# A nanobody against an Agromyces bauzanensis DUF559 protein

The target, from a DUF559 domain-containing protein: MLSLAEMFRCAGTVPAMVALESALNREVLPMQAIETLRTMVPAWAQRQLDLVSPDSDSGLETIARLLVHRLRVLVRTQVEMPGVRRVDLLVGDRLVIELDGRAFHSGEDFERDRVQDLELMLRGYLVVRLSYRMVTDDWDRTHRAVRELVARGLHRWGRAARPWPVFDEARG

The starting nanobody (VHH), the binder: QVQLQESGGGLVQAGGSLRLSCVASGRTFSLDIMVWFRQAPGKERKFVAAIFETITLYAESVKGRFTISRDNAKNTVHLQMNSLKPEDTAVYYCHSFDVFYGRNYWGKGTQVTVSS

The two are predicted to dock like this:
Amino acid sequence: MLSLAEMFRCAGTVPAMVALESALNREVLPMQAIETLRTMVPAWAQRQLDLVSPDSDSGLETIARLLVHRLRVLVRTQVEMPGVRRVDLLVGDRLVIELDGRAFHSGEDFERDRVQDLELMLRGYLVVRLSYRMVTDDWDRTHRAVRELVARGLHRWGRAARPWPVFDEARG
Amino acid sequence: QVQLQESGGGLVQAGGSLRLSCVASGRTFSLDIMVWFRQAPGKERKFVAAIFETITLYAESVKGRFTISRDNAKNTVHLQMNSLKPEDTAVYYCHSFDVFYGRNYWGKGTQVTVSS
Repeated sequence: MLSLAEMFRCAGTVPAMVALESALNREVLPMQAIETLRTMVPAWAQRQLDLVSPDSDSGLETIARLLVHRLRVLVRTQVEMPGVRRVDLLVGDRLVIELDGRAFHSGEDFERDRVQDLELMLRGYLVVRLSYRMVTDDWDRTHRAVRELVARGLHRWGRAARPWPVFDEARG
Repeated sequence: QVQLQESGGGLVQAGGSLRLSCVASGRTFSLDIMVWFRQAPGKERKFVAAIFETITLYAESVKGRFTISRDNAKNTVHLQMNSLKPEDTAVYYCHSFDVFYGRNYWGKGTQVTVSS
């Protein structure tokens, strides 16, 4: 409880929400603890607790929900893209968001990841990489950028390229 | 009007080399994915190579023999084809893809014939 309250002040909203939702999902904290936590956080953070979901079973699901709050779009996490790879977030049916950095990546070769992003783009997906700092330190800017992509319809195939079936032979 | 114009095709002996060029006009393609496809007689059009910025991807059948490159100042993409085989005989098409807006552009193709 006290550690979670301190995260809202020091670590920022997104890390604090990830930790809180994980604790609720793992049943380390009951949902009733939210009202106690509400009394312990700054006034500006109290509204953030209205967005809490105990059903988020990973930090990726928490981030997905926060990214698309009020945007009325479908977001899926850990989506298998046929013949390519699993992606972190799929906004709508076309916009791929990959989460990079210390909290989201195990230190693999980033050059290999960029080639895999090209494979997705050749299939018509729009791929956006968000760094750890963009999610933790620059959240308001990051959220506005995603909202702009959605507002332009770039998350949907109906105004964008269809998948290219001719790339099936390029998959390895 | 947007146009892609291929050149550099022709007849070459097996083991030889050719360099294809694709000149784009009507817009700047520096932010597009540039792709080479090929189509053998009676077959479907198949992926050969792609370049986005400095990142490249090759079909397995051409890895180590073909090199894709781009010159953004001249709005041009090249395909250097070495160690050519009769199986490389095809019409080679230049393709430009703007992934943001889903715009696709195709060249008219250039014939490459590799004699045994």

Numbering runs sequentially along each chain, not by an antibody scheme. All structures and binding effects described here were predicted, not measured.

The site combined a helical face of the target (R114 to L122), strand residues R94 and L126, and loops carrying G124, L154 and A160 to F167. The binder's CDR1 and CDR2 met the helix, CDR3 reached the strands and loops, and the framework lay against the target's tail. Each design was compared with the baseline, the best design up to that point.

## The CDR3 tip and the helical face

L57I+V99M+F100W+Y101L was computed to be unfavorable. In the baseline, binder L57 touched target E119, while V99, F100 and Y101 covered the target's nonpolar M121, L126 and L154. The variant could not be placed with confidence. Since all the swaps were hydrophobic, shape may have mattered.

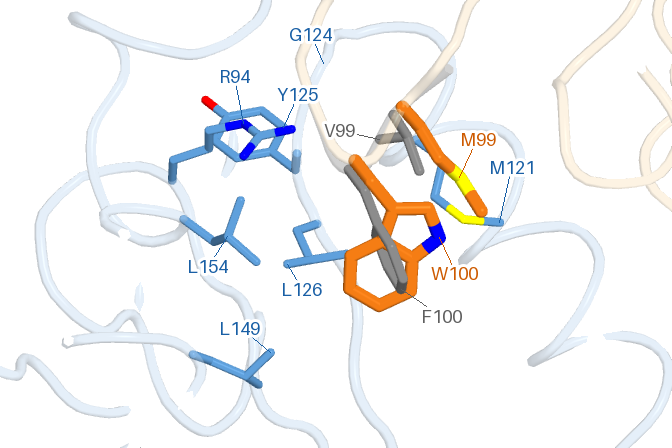
F100W and V99M laid onto the earlier pose near target R94, M121 and L126, with old side chains gray, new ones orange and target residues blue. In every panel, a dashed line is a polar contact in that particular model; only those that persist from model to model count as bonds in the text.

With V99L+F100Y+Y101W+G102R, the modelled interface also deteriorated. Every side chain grew, including at binder G102, which had only grazed target A160 and A161. Crowding was plausible, but there was no reliable pose to check.

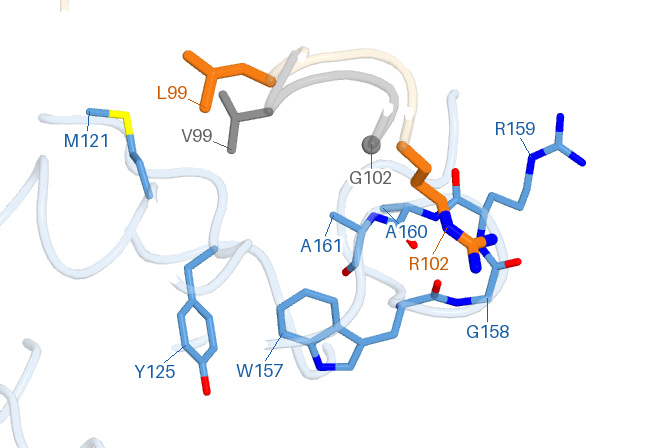
V99L and G102R laid onto the earlier pose near target M121, A160 and A161.

F52Y+F100A was computed to be favorable and became the baseline. Binder Y52 lay against target L118 and M121, as the phenylalanine had. Binder A100 gave up the ring's contact with target L126 but made a backbone hydrogen bond to target R94, while binder L57 left target E119. The new bond may have helped, though neither swap was tested alone.

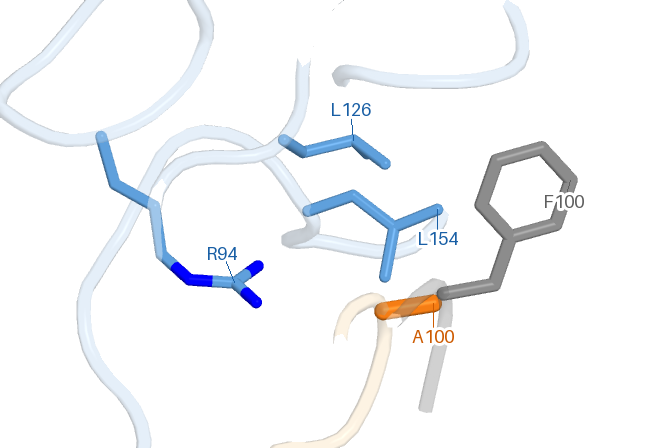
F100A beside target R94, L126 and L154.

## Position 97 and the CDR2 edge

F97K left the modelled interface about level and was not kept. The binder's ring had rested on target G124, whereas the lysine only brushed target M121, L122 and R162. Binder L57 regained target E119, and V99 lost target G124. The aromatic ring appeared dispensable.

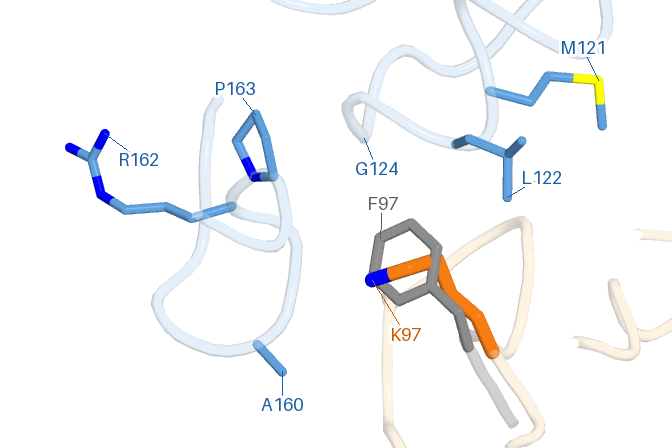
F97K near target M121, L122, G124 and R162.

The modelled interface improved with F97Q, which was carried forward. Binder V99 again lost target G124, but Q97 formed a hydrogen bond to the backbone of target M121. A neutral amide can satisfy an exposed backbone group without burying a charge, which may explain its advantage over both phenylalanine and lysine.

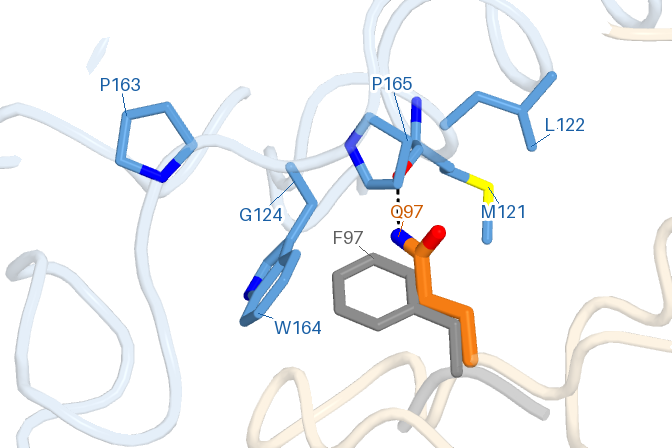
F97Q near target M121, G124 and W164.

T56S was computed to be neutral, and the baseline stood. Both side chains only skimmed target V115 and L118, so the lost methyl group probably contributed little. Binder L57 picked up target E119.

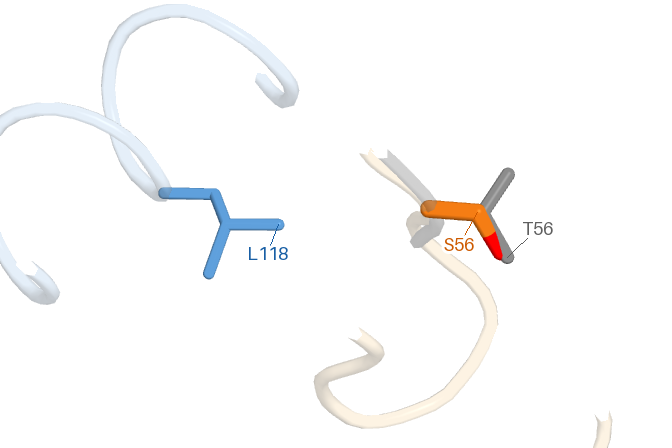
T56S beside target L118.

Y52A+Q97K+A100F+Y101R was computed to be unfavorable. Binder A52 no longer covered target M121, and K97 traded the hydrogen bond for contact with target L122 and W164. Binder R101 lost the tyrosine's contact with target L154 and its backbone bond to A161. Binder F100 reached target L126 and L154 without bonding to R94, apparently too little compensation.

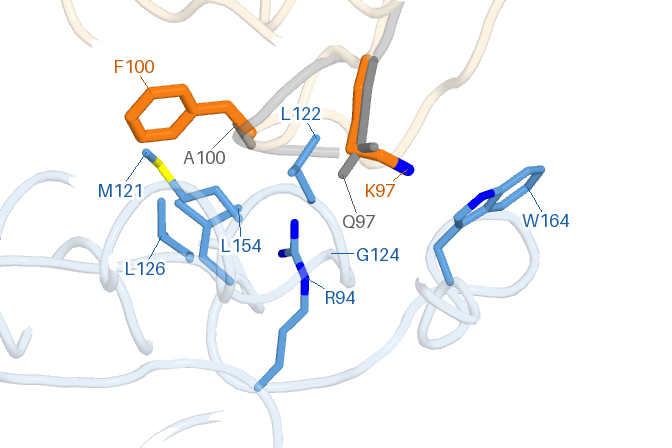
Q97K and A100F among target R94, L122, L126, L154 and W164.

The modelled interface deteriorated sharply with Y52F+L57M+A59Y+G102S. In the baseline, binder Y52, L57 and A59 touched target M121, F167 and E169, respectively. The variant had no dependable pose, leaving the cause unresolved, although F52 had been tolerated in the starting design.

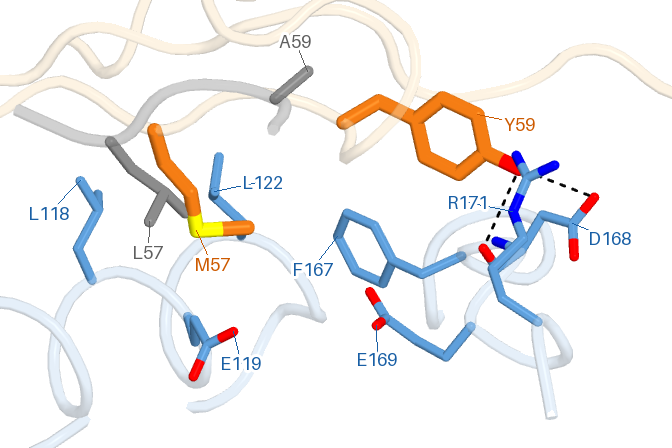
L57M and A59Y near target L118, F167 and E169.

T56D was computed to be unfavorable. Binder D56 kept only a faint contact with target L118, and elsewhere binder E44 came close to the like-charged target E169. As serine had been tolerated, the added negative charge was a plausible cause, though the local contacts explained little.

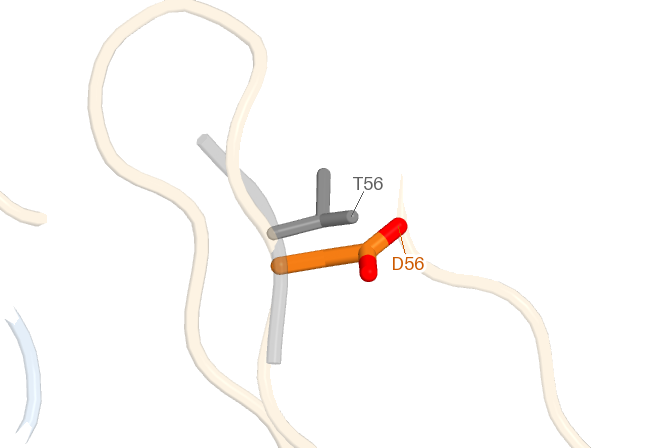
T56D, with no target residue close enough to be drawn.

## CDR3 between the strands and loops

A59R+V99P+A100F+R103H improved the modelled interface and became the baseline. Binder F100 combined the backbone bond to target R94 with packing on L126, and H103 settled against target A160. Binder P99 lost valine's bond to target R94 and its close fit with M121, while R59 merely grazed target E169. Elsewhere, binder F47 gained target L122 and L57 gained E119. Proline may have stiffened the loop usefully, but no swap was isolated.

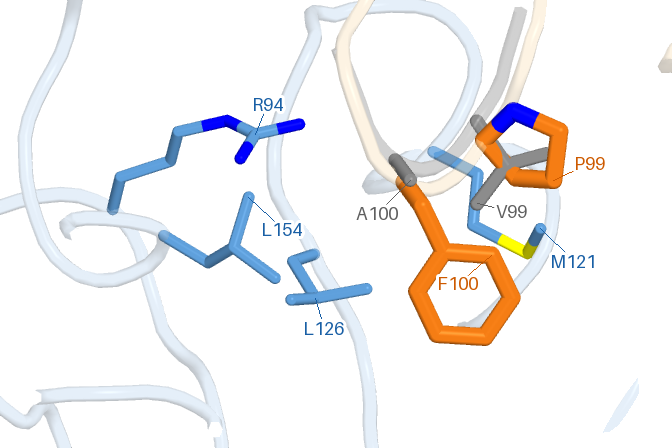
V99P and A100F near target R94, M121 and L126.

G102N made no clear difference to the modelled interface and was set aside. Where glycine had made only glancing contacts, binder N102 lay against target G124 and A161 and hydrogen-bonded to the G124 backbone. However, binder Y101 lost its backbone bond to target A161, and H103 left A160. Gains and losses seemed to cancel.

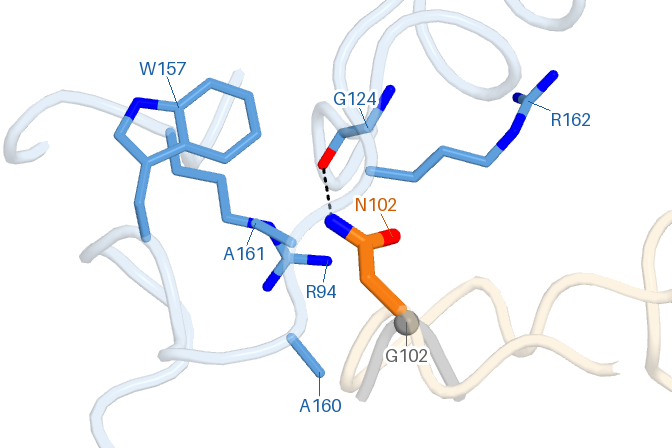
G102N among target R94, G124, A160 and A161.

## The helical face and its rim

L57K+P99K+F100Y was computed to be strongly unfavorable. Binder L57 had touched target E119, P99 had sat loosely by M121 and L126, and F100 had engaged R94 and L126. No confident placement emerged. Lysine at 99 may have suited the nonpolar patch and nearby target R94 poorly.

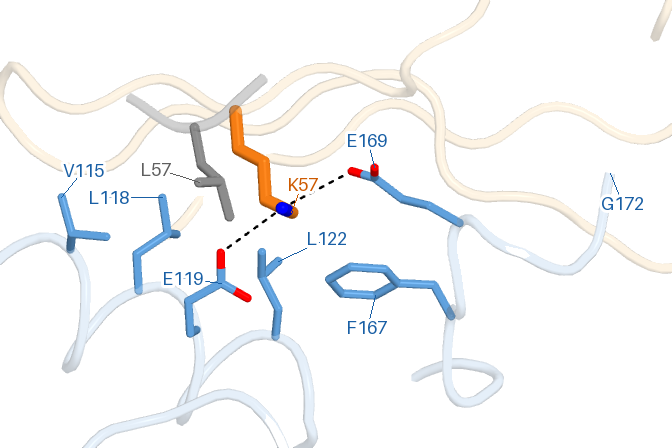
L57K near target L118, E119 and F167.

With I33R+Y52E+R59S, the modelled interface deteriorated severely. Binder I33 and Y52 had both covered target M121, while R59 was peripheral. The pose became uncertain, plausibly because charged groups are costly to bury against methionine.

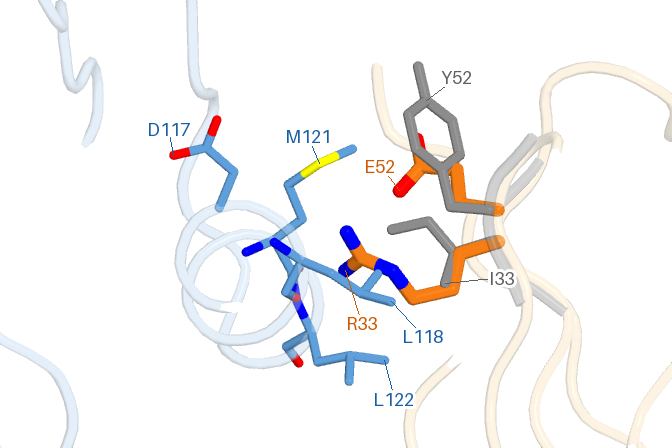
I33R and Y52E laid onto the earlier pose near target L118, M121 and L122.

A50W+R59Y+Q97W was likewise computed to be very unfavorable, with no trustworthy pose. The small binder A50 had fitted against target L122, and Q97 had bonded to the target M121 backbone and touched W164. Tryptophans may have overfilled these spaces.

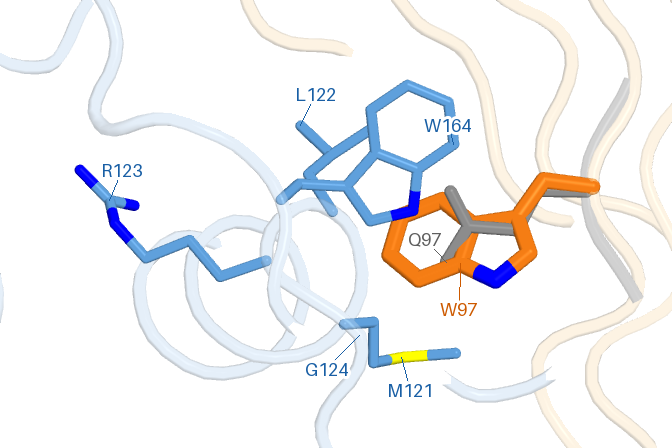
Q97W laid onto the earlier pose near target M121, L122 and W164.

## The loop around target A161 and W164

E53R+G102N+N104S was computed to be favorable and was carried forward. Binder N102 now hydrogen-bonded to the backbones of target G124 and A161, and Y101 kept its own bond to A161. Binder R53 lost the glutamate's salt bridge to target R114, S104 left target W164, and H103 left A160. Meanwhile, binder F37 and R45 closed onto target W164, and F47 moved from target L122 and F167 to V166. Since G102N alone had been neutral, the gain probably depended on one or both accompanying swaps.

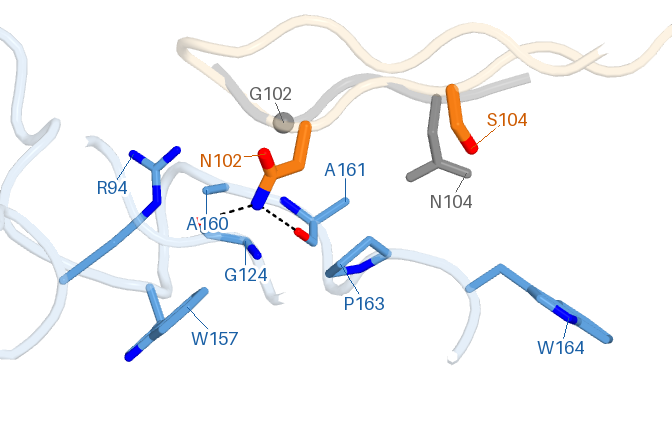
G102N and N104S near target G124, A161 and W164.

The modelled interface deteriorated greatly with Y101F+N102I. Binder Y101 had engaged target L154 and A161, and N102 had bonded to the target backbone. Isoleucine's side chain cannot make such bonds and phenylalanine lacks the hydroxyl, but without a credible pose the effects could not be separated.

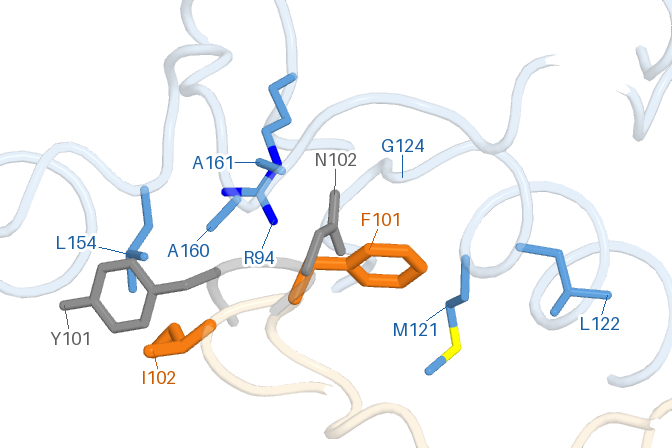
Y101F and N102I near target G124, L154 and A161.

I55D+T56I+Q97R+Y101L was computed to be highly unfavorable. Binder D55 kept target L118 but lost R114 and V115, and I56 remained peripheral. Binder R97 touched target W164 instead of bonding to M121, while L101 lost both its firm contact with target L154 and the A161 bond. Binder R45 and W106 left target W164. Binder F47 returned from target V166 to L122 and F167, and P99 met M121, but these gains apparently fell short.

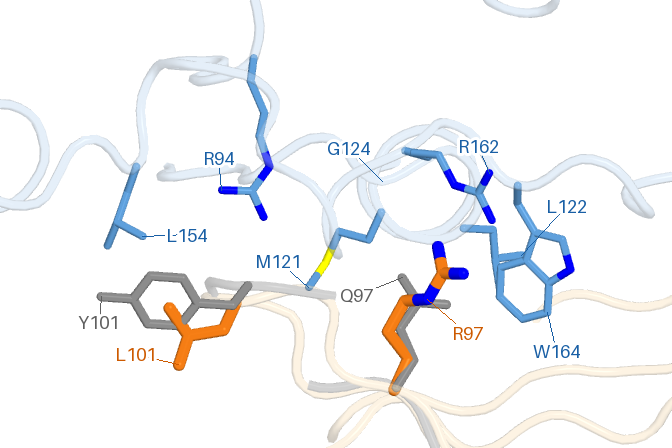
Q97R and Y101L near target M121, L154 and W164.

## What the target wants from a binder

The best design carried F52Y+E53R+A59R+F97Q+V99P+G102N+R103H+N104S. It was computed to be far more favorable than the start, with a moderately confident interface.

Its sequence: QVQLQESGGGLVQAGGSLRLSCVASGRTFSLDIMVWFRQAPGKERKFVAAIYRTITLYRESVKGRFTISRDNAKNTVHLQMNSLKPEDTAVYYCHSQDPFYNHSYWGKGTQVTVSS

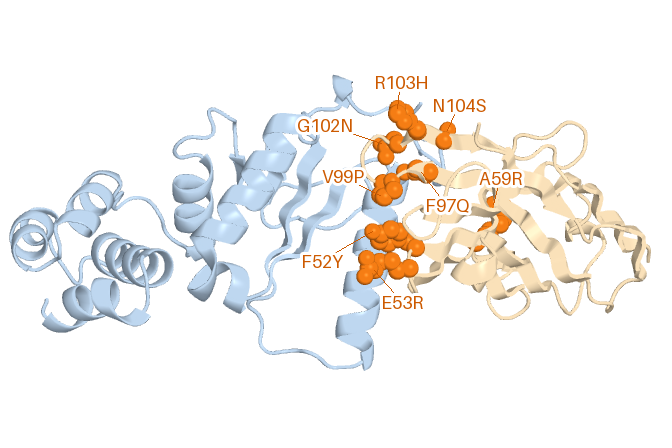
The whole final complex, with the target pale blue, the binder pale orange and side chains that differ from the start as orange spheres.

The predictions favored largely nonpolar cover for the target helix: binder I33 and Y52 on M121, a small A50 on L122, I55 on R114, V115 and L118, and L57 on E119 and nearby F167. Framework F37, R45 and W106 lay against target W164, with F47 on V166.

In CDR3, they favored neutral amides facing the target backbone, with binder Q97 at M121 and, in the right context, N102 at G124 and A161. Aromatic binder F100 and Y101 covered target L126 and L154 while their backbones bonded to target R94 and A161.

The predictions argued against aspartate at binder position 56. Less certainly, because the swaps came in groups, they also disfavored charges at 33, 52 and 55, tryptophan at 50 or 97, a bulkier CDR3 tip, and replacing Y101.